# Mutating an antibody against an OsmC family protein

The target is an OsmC family protein from Nakamurella: MADPRHPRPVDPLDPVADTGRVRVDRTGPGRYAAGNGRATAIPIGLAGSAGAYSPTELLRIALAGCVGLSADHVVSRRLGGESEVSIAVTGDHDPVERRFTRLASTMTLDLSGLDPQAQEQLRAVVTRAVHRYCTVGRTLEHATPVPLAVVGSA

The starting antibody Fv (each chain numbered sequentially, with H: marking heavy, L: light and no prefix the target) is: VH: EVQLLESGGGLVQPGGSLRLSCAASGFTFSYVTMSWVRQAPGKGLEWVSAIDFLEGDTYYADSVKGRFTISRDNSKNTLYLQMNSLRAEDTAVYYCAKFDWAEIEDTFWGQGTLVTVSS VL: DIVMTQSPDSLAVSLGERATINCKSSQSLLDVFLNENDLAWYQQKPGQPPKLLIYWASNRLSGVPDRFSGSGSGTDFTLTISSLQAEDVAVYYCQQFYSTTVTFGQGTKVEIK

Predicted complex (target, then binder):
Amino acid sequence: MADPRHPRPVDPLDPVADTGRVRVDRTGPGRYAAGNGRATAIPIGLAGSAGAYSPTELLRIALAGCVGLSADHVVSRRLGGESEVSIAVTGDHDPVERRFTRLASTMTLDLSGLDPQAQEQLRAVVTRAVHRYCTVGRTLEHATPVPLAVVGSA
Amino acid sequence: EVQLLESGGGLVQPGGSLRLSCAASGFTFSYVTMSWVRQAPGKGLEWVSAIDFLEGDTYYADSVKGRFTISRDNSKNTLYLQMNSLRAEDTAVYYCAKFDWAEIEDTFWGQGTLVTVSS
Amino acid sequence: DIVMTQSPDSLAVSLGERATINCKSSQSLLDVFLNENDLAWYQQKPGQPPKLLIYWASNRLSGVPDRFSGSGSGTDFTLTISSLQAEDVAVYYCQQFYSTTVTFGQGTKVEIK
């Protein structure tokens, strides 16, 4: 049983509990690097920093990637695995509350090879897949606690 | 053509363990949710467990939660069900099924494997 | 878990006559965002795995004869076989897939009277 003074971290080797631990480490003033132990590190900086993404850009990229991956199988089945797919995410930013009040995703596909019924079916199944599977989108649509703990490294 | 071939069923004593396997072919295994459904002899269908494709989230019926573990190996196109602390009421034919909450019409069932739990 | 209750448990119907099976869920299956009911109907013959007939409450799967129809919304759903044929002797199950924990009704056995 977990000791409340030393909460049990998620065990990255437990297949059921593996949440894909990520970390962001400082590389200099105003500059960080993110990694997951598998992929090329992602540079993180303040808005407009050369060679880096801002945190709010990464939030929108995460949503766009989740939209794409959630629907990838249904798109591939109808348009083929080599078809072009792009997802853009725009946000309405409220500077007083320091948050996005709306994030909107647009998926762009070449539908020219589908008759109108097939186009309608593809739009419907993509909408279902994103609604049902997209963890990022579902997380953003619910009040999700984001606690912070500050601890010493020694 | 879609095929799902269950194996690993058999006779086991109460409290024992058994692992079921389901070999899949004819579709892109890593793109689909996989599930186990069971049917006790002469009884109805009971959904047991599912594992999704995106985050690897797992879901369990209350009757098996804490005792059964679903897993998948996408490199082998194989679904597993680890069954521990088996009880007589777990006696059933266990079906492997591919399943998609977004496109339920794409559901497909294997032929099943019999698990018998008795003293 | 969402409880699915079918009625009747068994049904005897003369060839060519209508068979009606009811399914009730313990909570609404209507996804208000998608405006669809996450309910399916399956047919199972002895020694075979189940076969999907109807999805989203009323959509007939390709290849399923048009004598099978589904209706209903929310918590109350119906499968109708308009003119029973000999090959329709089977057990029929409703299934909800609204929840991540899927559940089935207990089944309805349909026989020739």
């Amino acid at each position: 049983m977990a000791d409340p003074r030393h909460p049990r971290p998620v065990d990255p080797l437990d297949p059921v509990a593996d949440t894909g631990r990520v970390r962001v480490d400082r590389t200099g003033p105003g500059r960080y690097a993110a990694g997951n132990g598998r992929a090329t590190a992602i540079p993180i900086g303040l808005a407009g920093s050369a060679g880096a993404y801002s945190p709010t850009e990464l939030l929108r990229i995460a949503l766009a990637g989740c939209v794409g991956l959630s629907a990838d199988h249904v798109v591939s089945r109808r348009l083929g695995g080599e078809s072009e797919v792009s997802i853009a995410v725009t946000g309405d930013h409220d500077p007083v509350e320091r948050r996005f009040t709306r994030l909107a995703s647009t998926m762009t596909l070449d539908l020219s090879g589908l008759d109108p019924q097939a186009q309608e079916q593809l739009r419907a199944v993509v909408t279902r897949a994103v609604h049902r599977y997209c963890t990022v989108g579902r997380t953003l649509e619910h009040a999700t606690p984001v606690p912070l703990a500050v601890v010493g490294s020694a | 053509e879609v095929q799902l071939l269950e194996s690993g069923g058999g006779l086991v004593q109460p409290g024992g363990s058994l692992r079921l396997s389901c070999a899949a072919s004819g579709f892109t295994f890593s793109y689909v949710t996989m599930s186990w459904v069971r049917q006790a002899p002469g009884k109805g269908l009971e959904w047991v467990s599912a594992i999704d494709f995106l985050e690897g989230d797992t879901y369990y019926a209350d009757s098996v939660k804490g005792r059964f573990t679903i897993s998948r190996d996408n490199s082998k196109n194989t679904l597993y069900l680890q069954m521990n602390s088996l009880r007589a009421e777990d006696t059933a034919v266990y079906y492997c099924a591919k399943f998609d909450w977004a496109e339920i019409e794409d559901t497909f069932w294997g032929q099943g494997t019999l698990v018998t739990v008795s003293s | 878990d969402i409880v699915m209750t079918q009625s009747p448990d068994s049904l005897a119907v003369s060839l060519g006559e209508r068979a009606t099976i009811n399914c009730k869920s313990s909570q609404s299956l209507l996804d208000v965002f998608l405006n669809e009911n996450d309910l399916a109907w399956y047919q199972q013959k002895p020694g075979q795995p189940p076969k999907l007939l109807i999805y989203w409450a009323s959509n007939r799967l390709s290849g399923v004869p048009d004598r099978f129809s589904g209706s209903g919304s929310g918590t109350d759903f119906t499968l109708t076989i308009s003119s029973l044929q000999a090959e329709d002797v089977a057990v029929y199950y409703c299934q909800q897939f609204y929840s991540t924990t899927v559940t089935f009704g207990q089944g309805t056995k349909v026989e020739i009277k």

All structures and binding outcomes here are computed predictions, and none comes from experiment.

## H:D106E + L:F97Y

H:D106 forms a salt bridge with R77, and the backbone of L:F97 hydrogen-bonds to R132. Were the binder to carry H:D106E + L:F97Y, how would it fare against the starting design?

Likely on par, so the start remains the incumbent. Glutamate keeps the salt bridge, suggesting that either acid can reach R77, while L:Y97 only grazes R132.

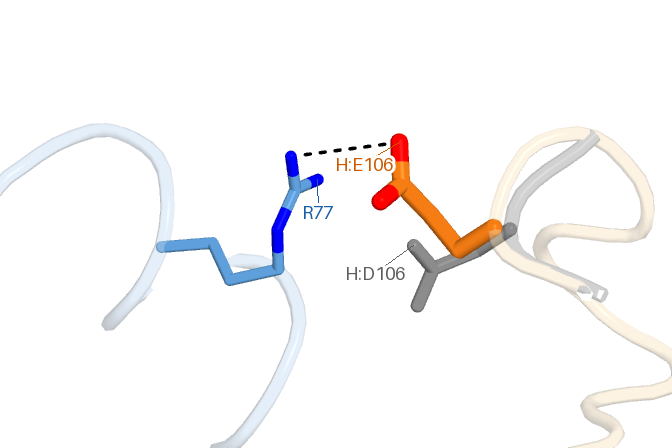
H:D106E beside target R77, with the old side chain gray, the new one orange and the target blue. Here and below, any dashes link polar atoms that lie close in one sampled model; the description keeps to bonds found in a majority of the models.

## H:D100N + H:A102E

H:D100 hydrogen-bonds to H73 and Y133, while H:A102 rests against R128 and A129. What is the expected outcome of H:D100N + H:A102E?

Probably diminished binding. H:E102 takes over those hydrogen bonds, but H:N100 hardly reaches Y133, the antibody moves, and H:D106 loses its bridge to R77. Accommodating the larger glutamate may displace the loop.

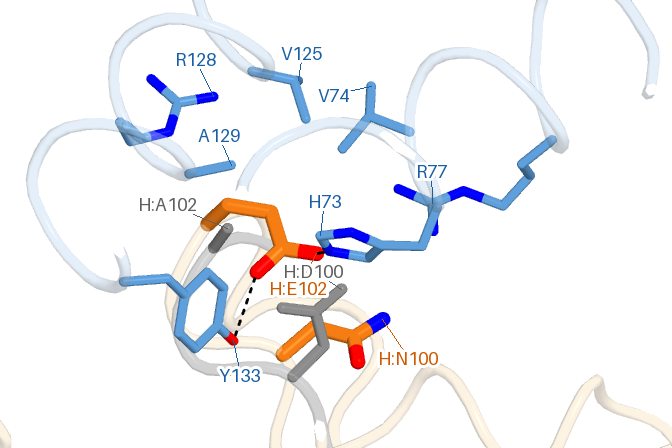
H:D100N + H:A102E among target H73, R77, R128, A129 and Y133.

## H:T33V + L:S99E

H:T33 only brushes Y133, and L:S99 has no lasting contact. Does H:T33V + L:S99E improve on the incumbent?

No, predicted binding is on a par. Valine settles against Y133 and glutamate pairs with R138 as the antibody repositions. These added contacts leave the tie unexplained.

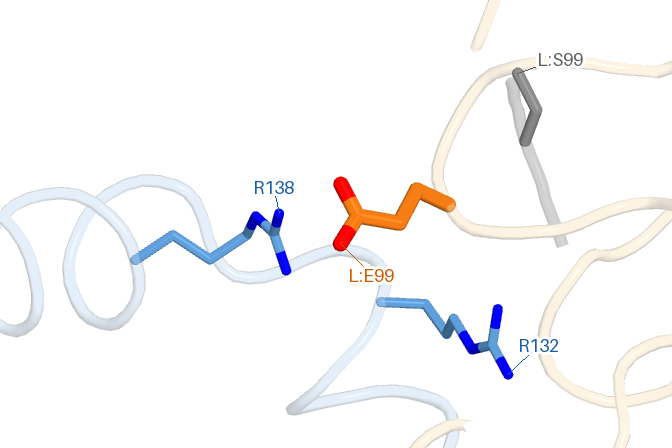
L:S99E with target R132 and R138.

## H:L54I + L:L34Y

H:L54 lies against L69 and Y133, and L:L34 against T127, R128 and H131. Does H:L54I + L:L34Y hold the target more firmly?

No, less firmly, by prediction. Isoleucine loses L69, while tyrosine keeps its predecessor's neighbors and hydrogen-bonds to the T127 backbone. Either the lost nonpolar contact or the ring's bulk could be responsible.

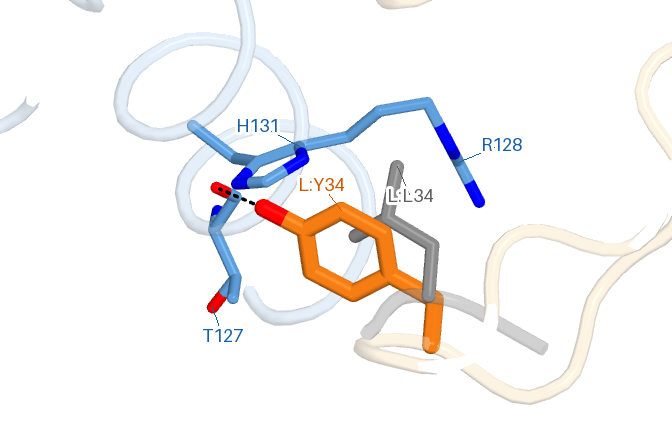
L:L34Y with target T127, R128 and H131.

## L:D31R + L:E36R

L:D31 hydrogen-bonds to H131, and L:E36 makes a salt bridge with R128. How would a binder carrying L:D31R + L:E36R fare?

Likely far worse than the incumbent. No reliable bound arrangement emerges, so new contacts cannot be read. Replacing acids with arginines near R128 and R132 plausibly turns attraction into repulsion.

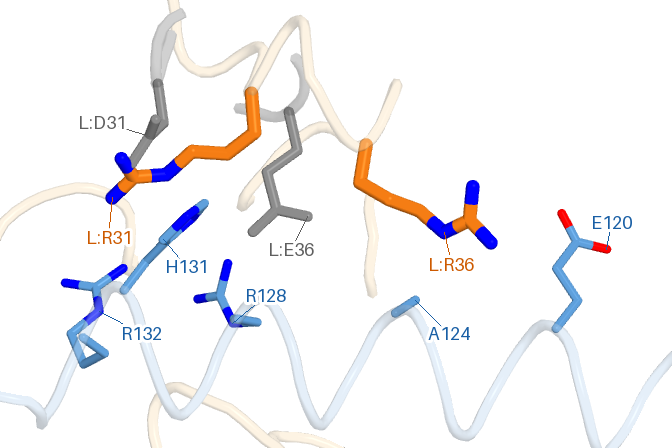
L:D31R + L:E36R with target R128, H131 and R132.

## H:T58D + L:F33L

H:T58 has no regular partner on the target, while L:F33 leans on H131. What should we expect from H:T58D + L:F33L?

Probably unchanged binding. The antibody shifts, but H:D58 stays unengaged and leucine still meets H131, a contact that apparently needs no aromatic ring.

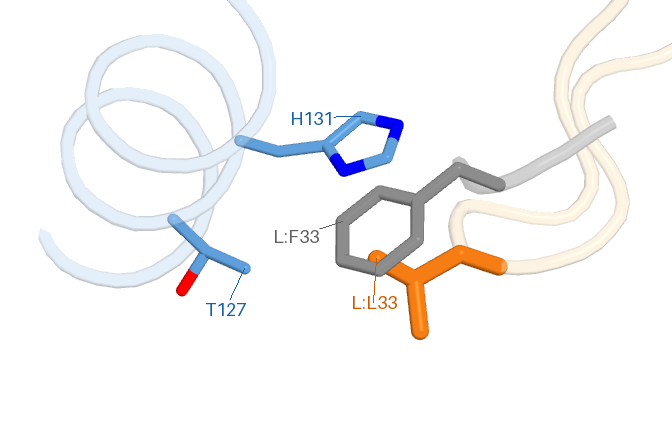
L:F33L with target T127 and H131.

## H:W101Y + L:F33K

H:W101 presses against R132 and Y133, with a backbone hydrogen bond to the latter, and L:F33 touches H131. Is binding improved in the H:W101Y + L:F33K version?

No, it is computed to be level. Tyrosine preserves the tryptophan's contacts, and lysine keeps H131 while adding a salt bridge to E141. H:D100 no longer nestles against Y133, which may offset any gain.

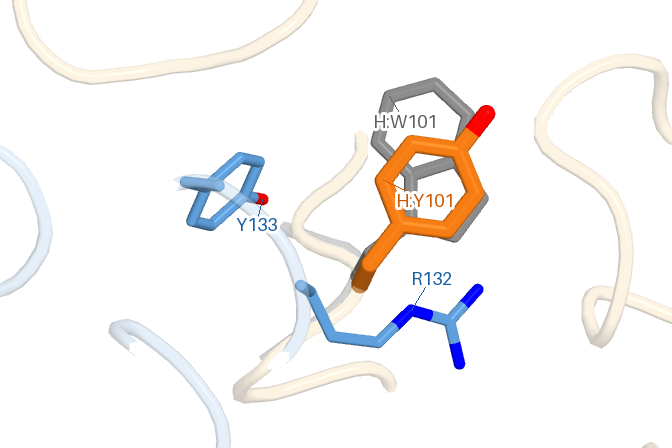
H:W101Y with target R132 and Y133.

## H:A102M + H:D106E

H:A102 sits against R128 and A129, and H:D106 pairs with R77. Would H:A102M + H:D106E give a firmer grip?

No, a looser one is predicted. Methionine reaches across to H73, V74 and Y133, but H:E106 lets go of R77, H:F53 of H73, and H:D100 of Y133. Since H:E106 keeps its bridge in the first trial, crowding by methionine is a reasonable suspect.

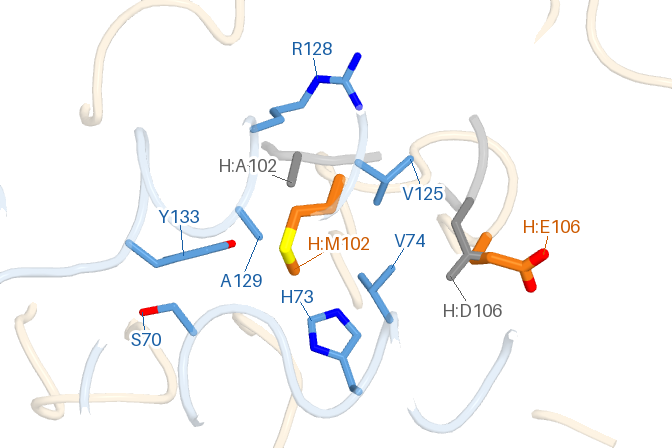
H:A102M + H:D106E with target H73, V74, R128, A129 and Y133.

## L:L34D + L:E36A

L:L34 contacts T127, R128 and H131, and L:E36 pairs with R128. With L:L34D + L:E36A, how would the binder compare with the incumbent?

Likely about the same. Alanine loses contact, but in a shifted arrangement L:D34 forms salt bridges with R128 and R132, and H:W101 trades packing against R132 for a backbone hydrogen bond. The new acid seems to stand in for the old.

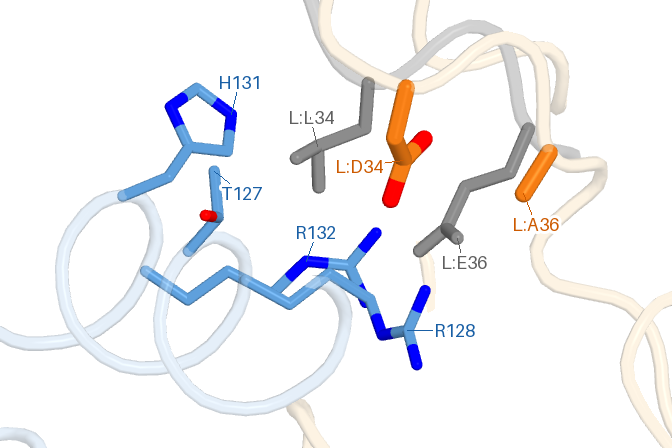
L:L34D + L:E36A with target T127, R128, H131 and R132.

## H:Y31F + H:T58W

H:Y31 hydrogen-bonds to D72 and rests on H73, while H:T58 holds nothing consistently. What outcome is expected of H:Y31F + H:T58W?

Probably no change in binding. Phenylalanine keeps H73, tryptophan finds no stable partner, and the antibody resettles with L:E36 lying against R128. The hydroxyl's bond to D72 looks dispensable.

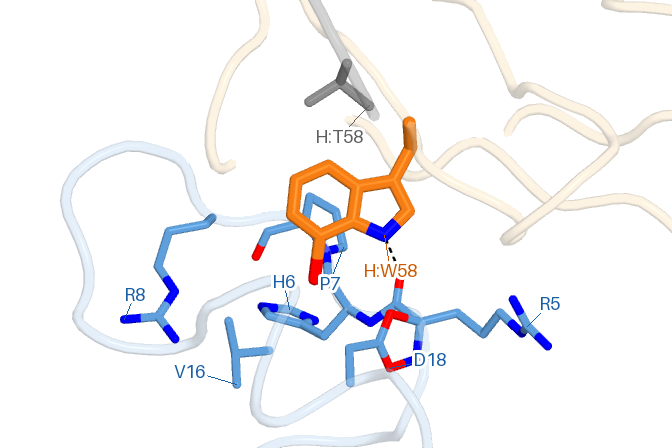
H:T58W with target R5, H6, P7 and R8.

## H:L54Q + L:L34F

H:L54 touches L69 and Y133, and L:L34 touches T127, R128 and H131. Does H:L54Q + L:L34F bind better than the incumbent?

No, predicted binding declines. Glutamine exchanges nonpolar contacts for hydrogen bonds to S70 and the Y133 backbone. Phenylalanine keeps the same neighbors, but L:D31 loses its bond to H131. Both rings tried at L:34 accompany declines, hinting at crowding, though the cost of stripping water from glutamine could also contribute.

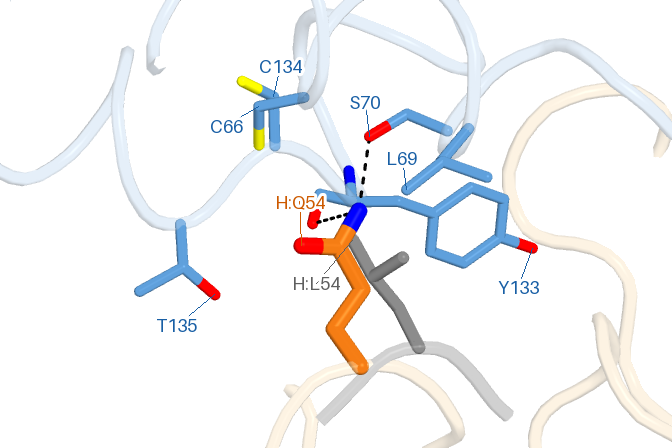
H:L54Q with target L69, S70 and Y133.

## H:A102L + L:D31H

H:A102 fits against R128 and A129, and L:D31 hydrogen-bonds to H131. Does H:A102L + L:D31H leave the target more firmly bound?

No, it is expected to be held far less firmly. The modelled complex is too uncertain to show why. However, every enlargement of H:A102 and both replacements of L:D31 come with losses, so either mutation may be costly.

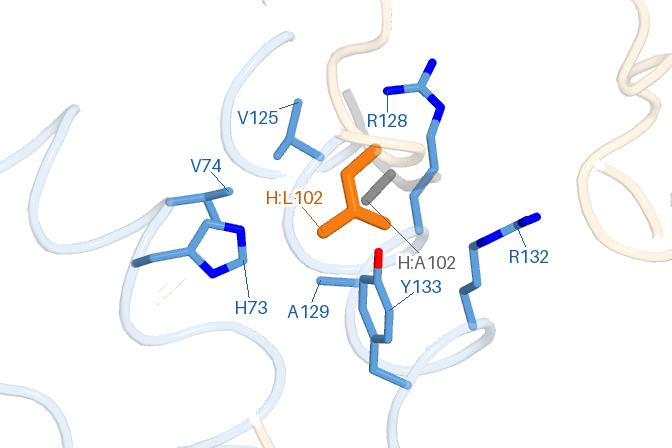
H:A102L with target H73, V74, R128, A129 and Y133.

## H:D52F + H:W101Y

H:D52 makes no sustained contact, while H:W101 engages R132 and Y133. Were the binder to carry H:D52F + H:W101Y, how would it fare?

Likely better, and this design becomes the incumbent. H:F52 now lies against Y133, and H:Y101 retains the tryptophan's contacts, although H:D100 fits less closely against Y133. Because H:W101Y also appears in a tie, the new aromatic contact is the likelier cause, but it is not tested alone.

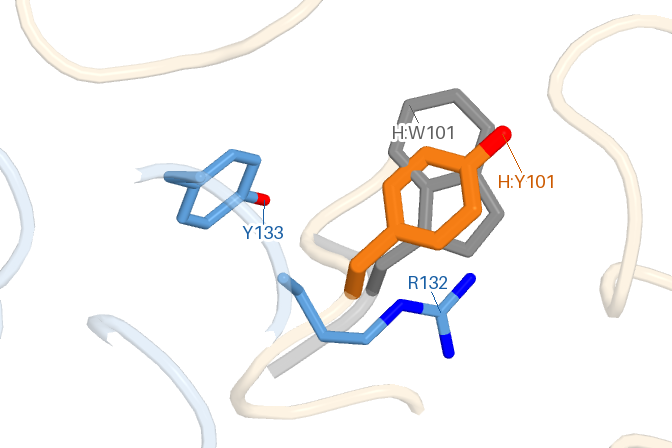
H:W101Y beside target R132 and Y133.

## H:Y31T + H:T33V

H:Y31 bonds to D72 and leans on H73, while H:T33 skims Y133. What is the expected result of adding H:Y31T + H:T33V?

Probably improved binding, and both mutations are carried forward. H:T31 gives up D72 and only grazes H73, but H:V33 meets Y133 and H:F53 gains S70. Valine, earlier part of a tie, may work better beside H:F52, or the smaller H:T31 may let the loops settle closer.

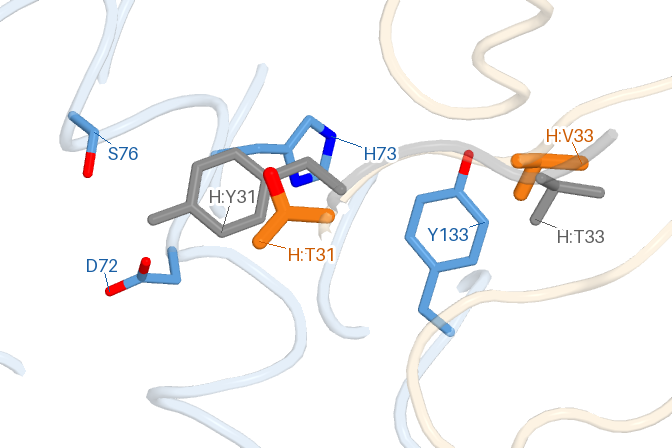
H:Y31T + H:T33V with target D72, H73 and Y133.

## H:L54I + L:F33K

In the incumbent, H:L54 touches L69, and L:F33 touches T127 and H131. Does H:L54I + L:F33K improve binding?

Yes, predicted binding improves, making this the incumbent. Isoleucine contacts L69 and S70, while lysine leaves T127, keeps H131 and bridges to E141. H:T31 gains a hydrogen bond to H73 as H:D100 loses one. Neither mutation brings a gain in its earlier pairing, so context seems to matter: here isoleucine holds on to L69.

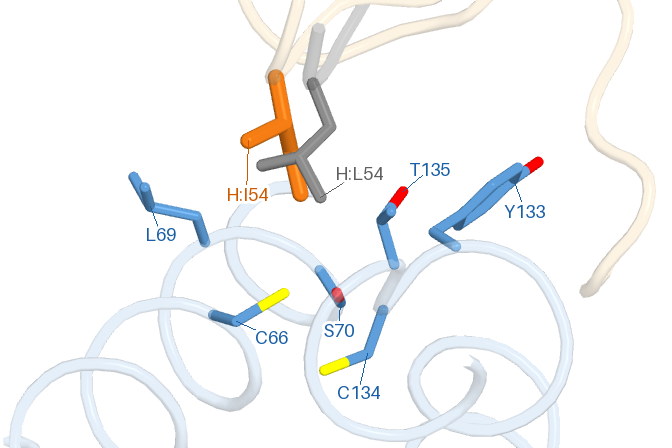
H:L54I with target L69, S70 and Y133.

## H:K98N + L:D31S

H:K98 just brushes H73, and L:D31 lies against H131 and hydrogen-bonds to it. Is the target held more firmly with H:K98N + L:D31S?

No, less firmly in the prediction, so the incumbent stands. Asparagine has no persistent contact, serine scarcely reaches H131, and the bonds from H:T31 and H:D100 to H73 rearrange. Losing the aspartate's hold on H131 is a plausible cause, though the H:K98 mutation may share the blame.

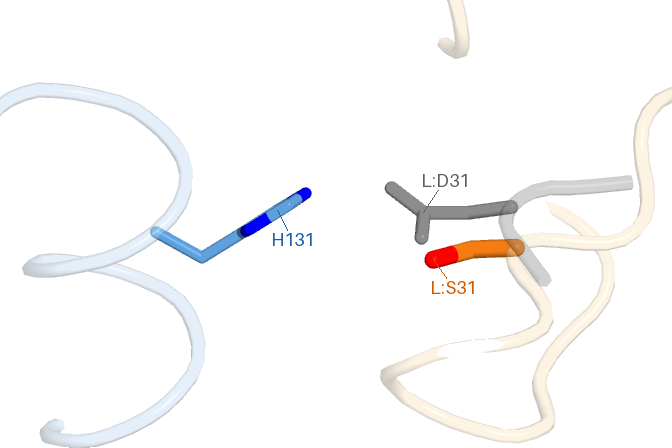
L:D31S with target H131.

## What does this target want from a binder?

The best design carries H:Y31T + H:T33V + H:D52F + H:L54I + H:W101Y + L:F33K and is predicted to bind far better than the start, with a confidently modelled interface.

Its sequence is: VH: EVQLLESGGGLVQPGGSLRLSCAASGFTFSTVVMSWVRQAPGKGLEWVSAIFFIEGDTYYADSVKGRFTISRDNSKNTLYLQMNSLRAEDTAVYYCAKFDYAEIEDTFWGQGTLVTVSS VL: DIVMTQSPDSLAVSLGERATINCKSSQSLLDVKLNENDLAWYQQKPGQPPKLLIYWASNRLSGVPDRFSGSGSGTDFTLTISSLQAEDVAVYYCQQFYSTTVTFGQGTKVEIK

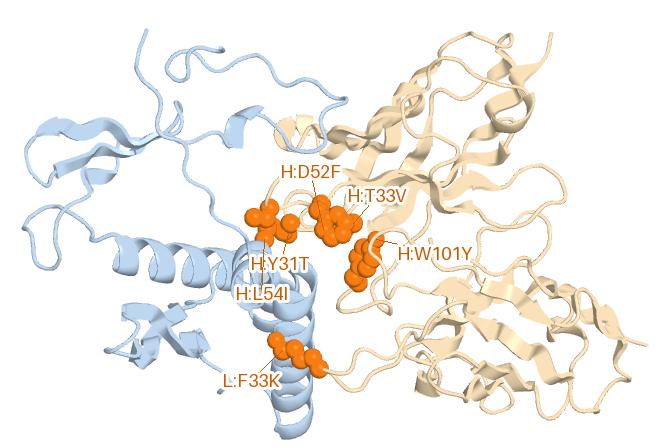
The whole final complex, with the target pale blue, the binder pale orange and side chains that differ from the start as orange spheres.

The predictions favor nonpolar and aromatic side chains around Y133, supplied by H:V33, H:F52, H:F53 and H:Y101, with H:D100 adding a hydrogen bond. Nearby, they favor an aliphatic residue at H:54 against L69 and a small polar H:T31 at H73.

They also favor acids facing the target's arginines: H:E103 at R77 and R78, H:D106 at R77, L:E36 at R128 and L:D38 at R132. L:D31 holds H131, and L:K33 offers a positive charge where the target presents E141.

The predictions argue against enlarging H:A102, replacing L:D31, putting a ring at L:34 or pointing arginines toward R128 and R132. Because every trial pairs two mutations, each of these single-position lessons remains an inference.